# A nanobody against a putative nucleoside 2-deoxyribosyltransferase

Target sequence: MKVYIAAGLFTIGQRITNELIYDKLKSKIPNLEIYLPQKNEAINSKENFADSVMIFRADYAELSNSDFLIAVLDDMDHGMLVELGIMFEQGKRIFALASDIRTQGRDNKQKYEAFLKDPFELQWQYFNLFAIGAIKESGGGIYTNIDDLVKAVKEYVEGTN

Starting nanobody (VHH): QVQLVESGGGLVQPGGSLRLSCAASGFISEVRSMGWYRQAPGKQRELVARFTSAEIAAYADSVKGRFTISGDNAKNTVYLQMNSLKPEDTAVYYCNAFIRPEGKPRGTDKYWGQGTQVTVSS

Predicted starting complex, target first:
Amino acid sequence: MKVYIAAGLFTIGQRITNELIYDKLKSKIPNLEIYLPQKNEAINSKENFADSVMIFRADYAELSNSDFLIAVLDDMDHGMLVELGIMFEQGKRIFALASDIRTQGRDNKQKYEAFLKDPFELQWQYFNLFAIGAIKESGGGIYTNIDDLVKAVKEYVEGTN
Amino acid sequence: QVQLVESGGGLVQPGGSLRLSCAASGFISEVRSMGWYRQAPGKQRELVARFTSAEIAAYADSVKGRFTISGDNAKNTVYLQMNSLKPEDTAVYYCNAFIRPEGKPRGTDKYWGQGTQVTVSS
């Protein structure tokens, strides 16, 4: 079974997060084949000399060769959202990480009252609902930490084989 | 119970053609995508082509321009037309599909065919 990790990969924080997911998956699910775009030297070499269509075709081929997707939602990266849509259309399961701490404190009355008075007092993480709906409709799930994400992926991989 | 039924493999000379077909049968709510993988002796299974319900195709670089995937959505069937066959195309070809069976509220399950041998040899 092969997973594609779809995430922003431009900042140090993004790349470190992606490496942590990769390492935990490899440790907990040693037989899982993992595609992480930032680790692919052939694609990185091609990206130095490739136009947008060549990049898209290469990534589309890797998505098409993968069995399911892990999406890192934290930055709502535009490329990740395209990859999410492609994998949903291929009928593949999507698991997501939403690790932003602003998913907590949803029952805080003072935060709710501040937001009612001023839309610029929003205290919680915003999520694009179309992306959230696609993840849910895929039969996957959304997890707030890497350990829960990896546990769910392990259950899926082991239940399939 | 959902099953994939493959046909069309065989022995062919270099430069020849074969057409593979794969039909999904059983209690099916929706077929989301179907595709072909191949596995040569001593190699890992690799994607050859994939076809979605939106009629979008993806191909491995090694088969572009020679192989064409197509489908008949009304029959839950996918075809792989293989032209200009080379000895390197010799492999077991597996049908693969992501299908939502009847009674499943969300998502799909992954299904594999039994495989069909394609041999390209003089």

The target is a putative nucleoside 2-deoxyribosyltransferase, possibly one domain of it. The site includes helical stretches around its Tyr60, Glu89 and Glu137, and loops carrying Asp67 and Gly91 to Arg93. Residues are numbered sequentially along each chain, without an antibody numbering scheme.

All structures and binding outcomes here are computed, and none has been measured. Each variant is compared with the parent sequence, meaning the best design up to that point.

## Around target Gln90 and Asp67

Arginine in place of Ser33, in CDR1, gives a predicted loss. The serine lies against target Gln90 and hydrogen-bonds to its backbone, whereas the variant has no reliable pose. A small hydroxyl side chain suits this close approach, and arginine is probably too long for it.

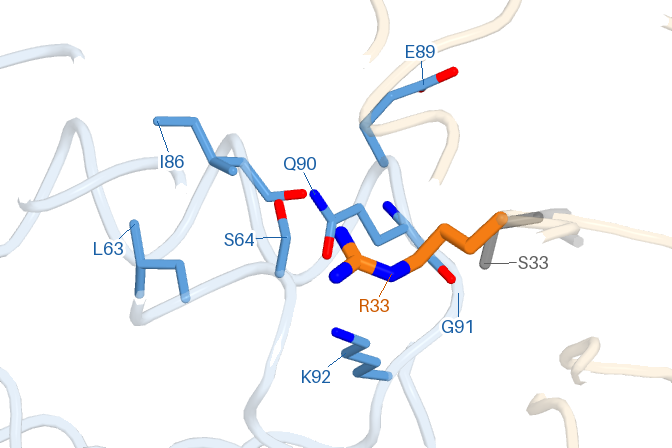
Arginine in place of Ser33, overlaid on the parent's pose near target Glu89, Gln90 and Lys92, with the old side chain gray, the new one orange and target residues blue. Only one of the repeated predictions is pictured each time, with dashes for its possible hydrogen bonds; the text follows the consensus of the predictions, so the two can differ.

Combining leucine in place of Ile56, tyrosine in place of Phe98 and glutamate in place of Pro105 brings a predicted gain. Leu56 in CDR2 rests on target Tyr60, which isoleucine only grazed. Tyr98 in CDR3 keeps the ring against target Gly91 and Lys92, and its hydroxyl forms a hydrogen bond to Asp67 that phenylalanine cannot make. Glu105 brushes target Glu137, where proline had no steady contact. Elsewhere, binder Arg50 meets target Ser64, and the backbone of binder Thr108 loses its hydrogen bond to target Arg93. No single substitution can be credited, and all three carry forward.

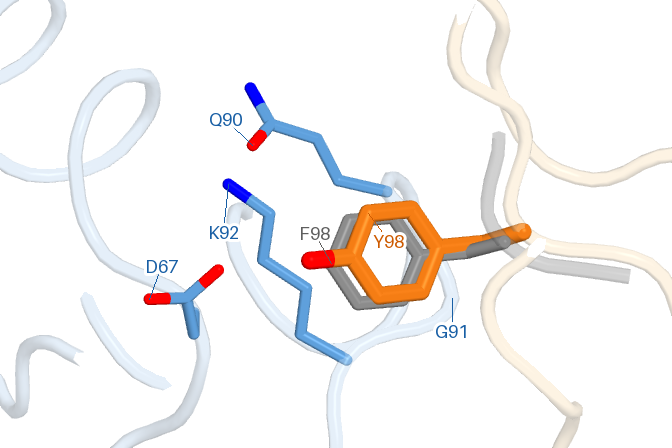
Tyrosine in place of Phe98, with target Asp67, Gln90, Gly91 and Lys92.

## The CDR loops across the site

Aspartate in place of Gly107, in CDR3, causes a large predicted loss. The glycine pairs with target Glu137 through a backbone-to-backbone hydrogen bond, and the variant cannot be placed with confidence. A side chain may crowd this approach or restrict the loop's shape, and an acidic one could also repel the glutamate.

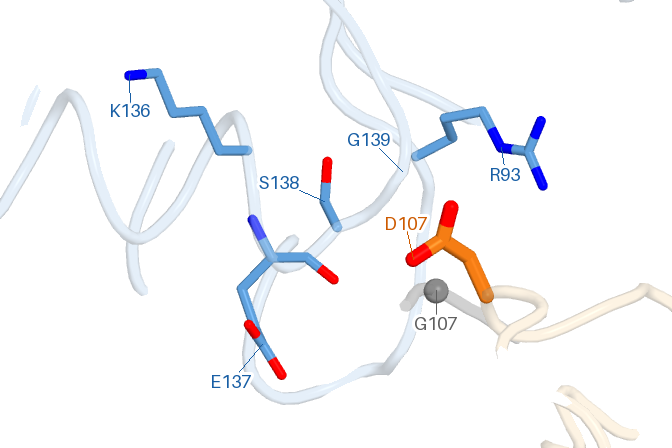
Aspartate in place of Gly107, with target Arg93 and Lys136 to Gly139.

With lysine in place of Ala57, in CDR2, the result is a predicted loss on this parent sequence. The alanine makes only a glancing contact with target Tyr60, and the variant's pose is uncertain. So small a contact does not explain the result.

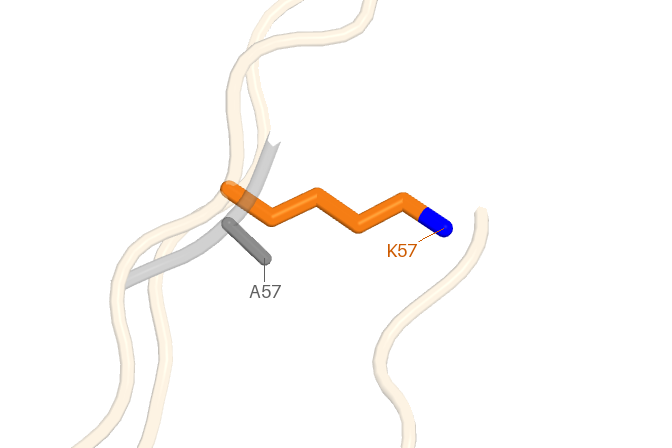
Lysine in place of Ala57, with no target residue near enough to be drawn.

Asparagine in place of Arg32, lysine in place of Arg100 and aspartate in place of Arg106 together produce a large predicted loss. In the parent, Arg32 of CDR1 hydrogen-bonds to the backbone of target Phe88 and lies against Phe88 and Gly91. In CDR3, Arg100 skims target Glu137 and Arg106 rests on it. No dependable pose emerges. Shortening residue 32 and putting an acid beside Glu137 are both plausible causes, but this variant cannot separate them.

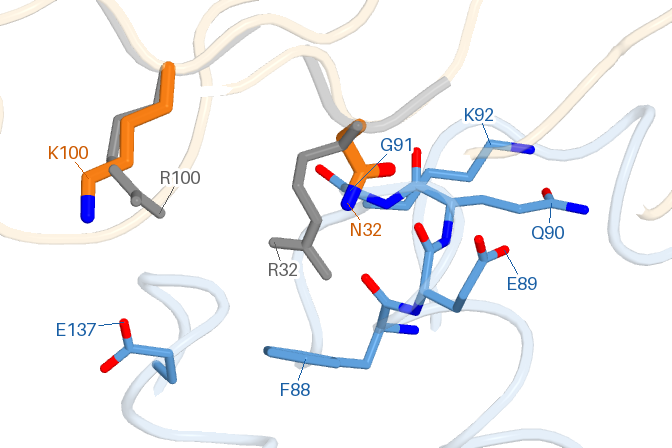
Asparagine in place of Arg32 and lysine in place of Arg100, overlaid on the parent's pose with target Phe88 to Lys92 and Glu137.

A variant with methionine in place of Arg32, valine in place of Thr52 and asparagine in place of Tyr98 shows a large predicted loss. Its pose is unresolved. Methionine lacks the donors with which arginine bonds to the target's Phe88 backbone. Valine removes the hydroxyl from a residue lightly touching target Tyr60 and Gln90. Asparagine gives up the ring that covers target Gly91 and Lys92 and presents a hydroxyl to Asp67. Any of these could contribute.

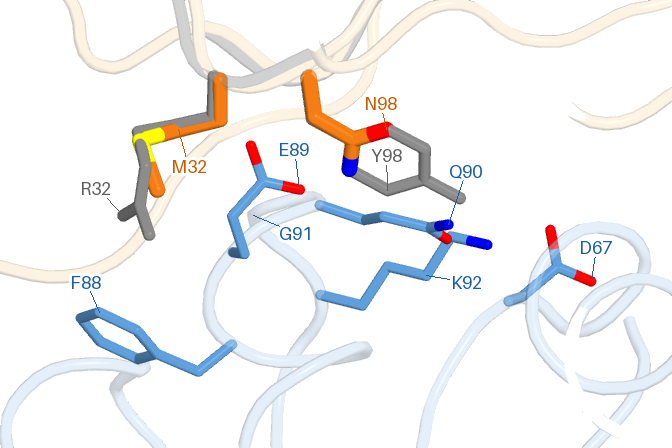
Asparagine in place of Tyr98 and methionine in place of Arg32, overlaid on the parent's pose with target Asp67 and Phe88 to Lys92.

## CDR3 beside target Arg93 and Glu137

Serine in place of Lys104 leads to a predicted loss. The lysine sits near target Arg93, so removing its positive charge might seem helpful, yet the variant has no trustworthy pose. The contacts do not account for this.

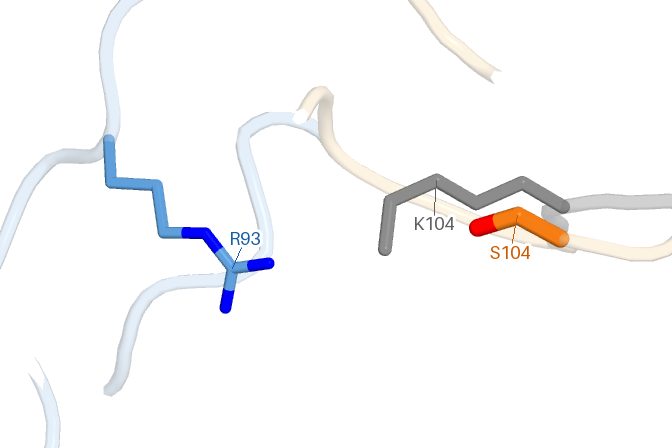
Serine in place of Lys104, with target Arg93.

Lysine in place of Arg106 leaves predicted binding essentially unchanged, and the parent sequence is retained. Arginine lies against target Glu137, while lysine makes faint contacts with Lys136, Glu137 and Gly139. A flexible, positive side chain near the glutamate may matter more than exact packing.

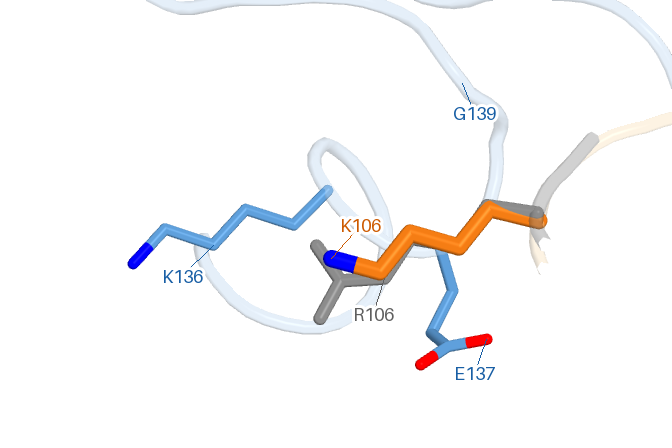
Lysine in place of Arg106, with target Lys136, Glu137 and Gly139.

A large predicted loss follows from methionine in place of Thr52, lysine in place of Gly107 and arginine in place of Lys110. The parent has Thr52 just reaching target Tyr60 and Gln90, Gly107 bonded to the target's Glu137 backbone, and Lys110 in a salt bridge with target Asp67. The variant yields no convincing pose. Arginine preserves the charge at 110, and the earlier aspartate result makes replacing the glycine a suspect, but no substitution is isolated here.

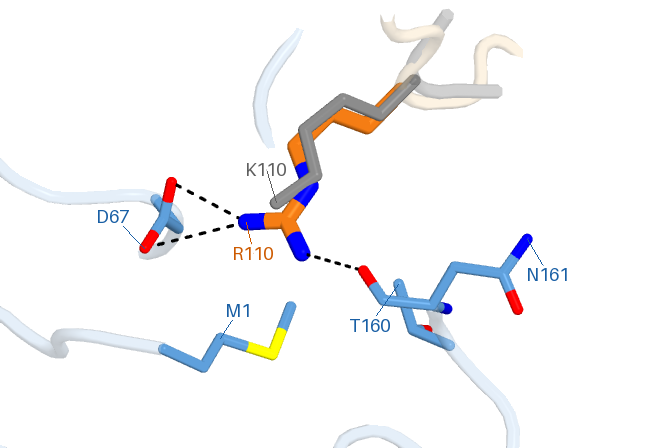
Arginine in place of Lys110, with target Met1, Asp67, Thr160 and Asn161.

Tyrosine in place of Arg106 comes out as a predicted loss. The arginine's contact with target Glu137 gives way to an uncertain pose. Since lysine is tolerated here, the neutral, rigid ring probably lacks the charge or flexibility this position needs.

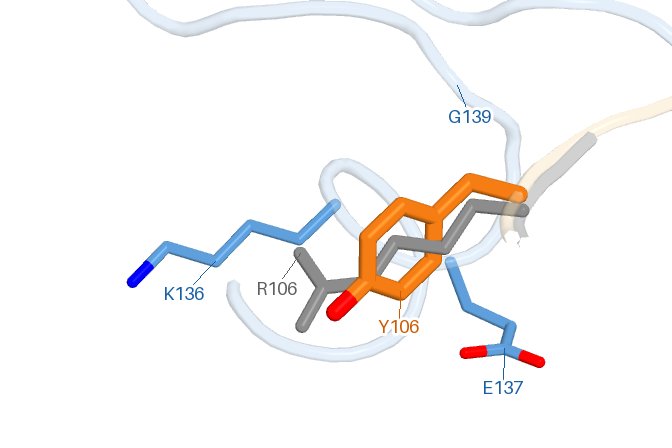
Tyrosine in place of Arg106, with target Lys136, Glu137 and Gly139.

## CDR2 and CDR1 along the target helices

Tyrosine in place of Ala58, in CDR2, yields a predicted gain. Alanine reaches only target Tyr60, but the ring extends over Tyr60, Ala61 and Ser64, apparently covering helix surface that a methyl group leaves open. Binder Ala54 also settles against target Glu89 and bonds to it through its own backbone. Binder Arg106 picks up target Lys136, while binder Arg50 leaves target Ser64. Tyr58 joins the parent sequence.

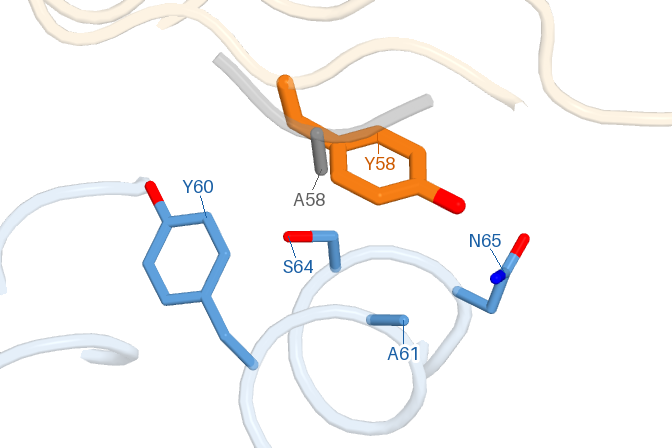
Tyrosine in place of Ala58, with target Tyr60, Ala61, Ser64 and Asn65.

Glutamine in place of Arg50 makes no appreciable predicted difference. It removes a positive charge near target Lys92 but only grazes Gln90 and Lys92, while binder Thr52 gains packing and a hydrogen bond with target Glu89. The charge pairing may cost little, or the changes may offset one another. Arg50 stays.

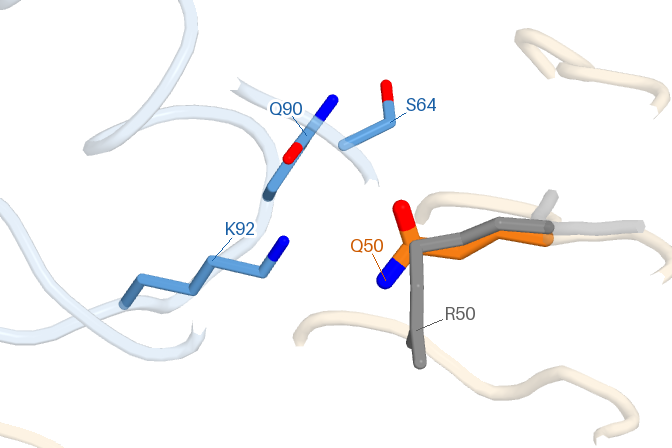
Glutamine in place of Arg50, with target Ser64, Gln90 and Lys92.

On its own, asparagine in place of Arg32 results in a predicted loss. In this parent, the arginine hydrogen-bonds to the backbones of target Phe88 and Glu89, forms a salt bridge with Glu89, and lies against both residues and Gly91. Asparagine keeps only the Gly91 contact. Arginine's reach and charge seem well suited to this helix end, where backbone carbonyls and an acidic side chain come together.

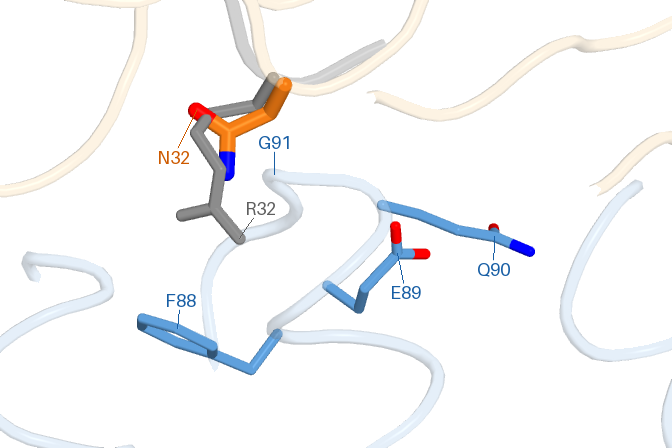
Asparagine in place of Arg32, with target Phe88, Glu89, Gln90 and Gly91.

Arginine in place of Ser53, in CDR2, registers a predicted gain. The serine's hydrogen bond to target Glu89 disappears, and the arginine hardly touches that residue. Binder Thr52, however, now packs against Glu89 and hydrogen-bonds to it, and binder Arg50 rests on target Gln90. The benefit may come from this rearrangement or from longer-range attraction to the glutamate. Arg53 is carried forward.

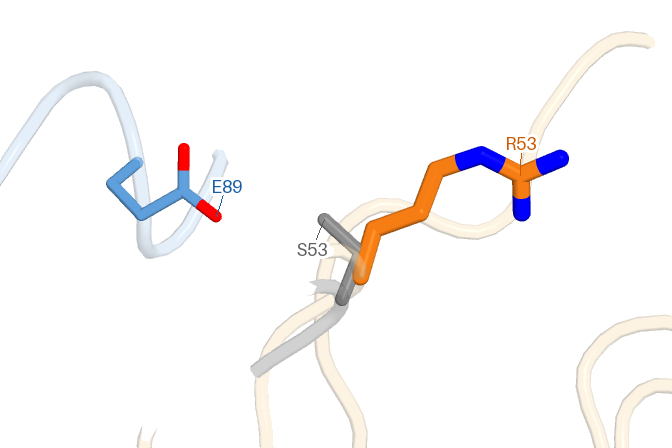
Arginine in place of Ser53, with target Glu89.

Lysine in place of Ala57, now alongside Arg53 and Tyr58, delivers a large predicted gain. Where alanine only brushed target Tyr60, the backbone of Lys57 hydrogen-bonds to it. Binder Leu56 packs against target Tyr60 and Glu89, although binder Arg32 stops packing on target Phe88. The same substitution was a predicted loss before Arg53 and Tyr58 arrived, so its value seems to depend on how those neighbors seat CDR2. The lysine side chain has no clear contact that explains its part. This variant becomes the parent sequence.

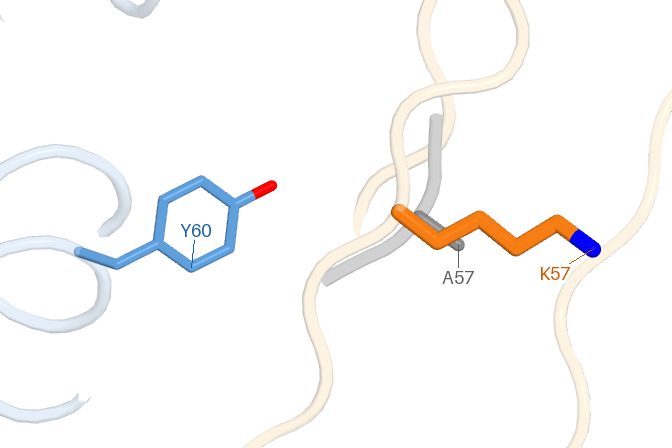
Lysine in place of Ala57, with target Tyr60.

## The CDR3 backbone at target Glu137

With isoleucine in place of Gly107, the design shows a large predicted loss. The backbone bond from position 107 to target Glu137 is gone, and isoleucine merely skims target Arg93. Binder Arg106 gains a salt bridge to target Glu137 and a backbone bond to Gly139, and binder Tyr98 recovers its hydrogen bond to target Asp67. Meanwhile binder Leu56 leaves target Glu89, binder Tyr58 loses a hydrogen bond it had acquired to target Asn65, and binder Lys104 moves away from target Arg93. Acidic, basic and hydrophobic replacements all accompany large predicted losses, the basic one among other substitutions, which suggests that the loop needs glycine's small size or backbone freedom.

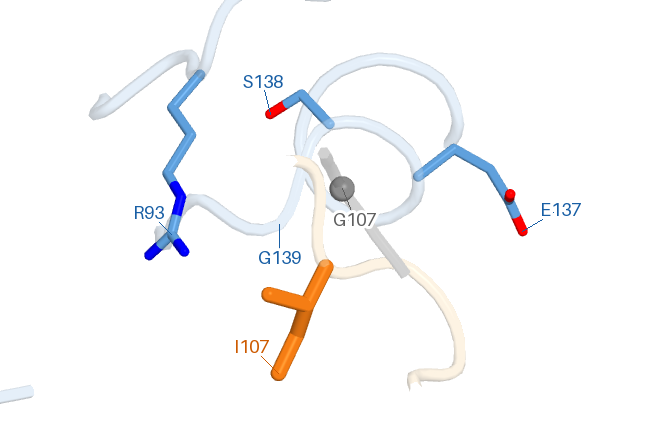
Isoleucine in place of Gly107, with target Arg93, Glu137, Ser138 and Gly139.

## The assembled interface

The best design overall carries Arg53, Leu56, Lys57, Tyr58, Tyr98 and Glu105. It shows a large predicted gain over the starting nanobody, and its interface is modelled with confidence.

Best design: QVQLVESGGGLVQPGGSLRLSCAASGFISEVRSMGWYRQAPGKQRELVARFTRAELKYYADSVKGRFTISGDNAKNTVYLQMNSLKPEDTAVYYCNAYIRPEGKERGTDKYWGQGTQVTVSS

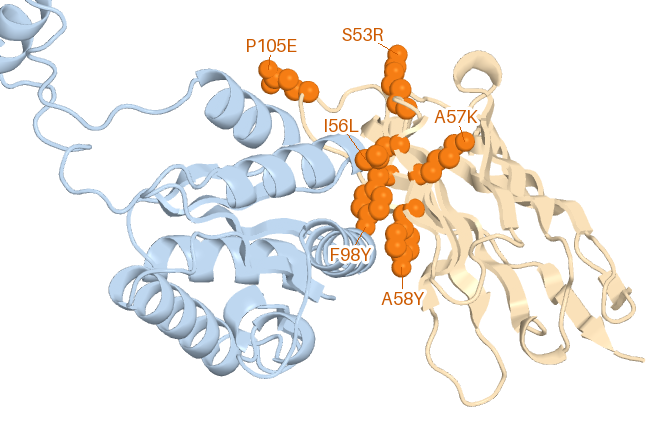
The whole final complex, with the target pale blue, the binder pale orange and side chains that differ from the start as orange spheres.

## What the predictions favor

At the target's Phe88 to Gly91 stretch, the predictions favor a long, positive hydrogen-bond donor at binder position 32 and a small serine at 33. Along the Tyr60 helix, they favor an aromatic ring at 58. Arg53 adds a predicted gain, and Lys57 does so with Arg53 and Tyr58 already present. Binder Thr52, Ala54 and Leu56 complete the contact with target Glu89.

In CDR3, the predictions favor glycine at 107, a flexible basic residue at 106 beside target Glu137, and retaining Lys104. Binder Tyr98 and Thr108 against target Gly91, and binder Lys110 paired with target Asp67, also carry the modelled interface, though none is tested alone.

The changes to avoid are a shorter, neutral residue at 32, arginine at 33, tyrosine at 106 and a side chain at 107. Removing a like-charge pairing brings no predicted gain at either binder position 50 or 104.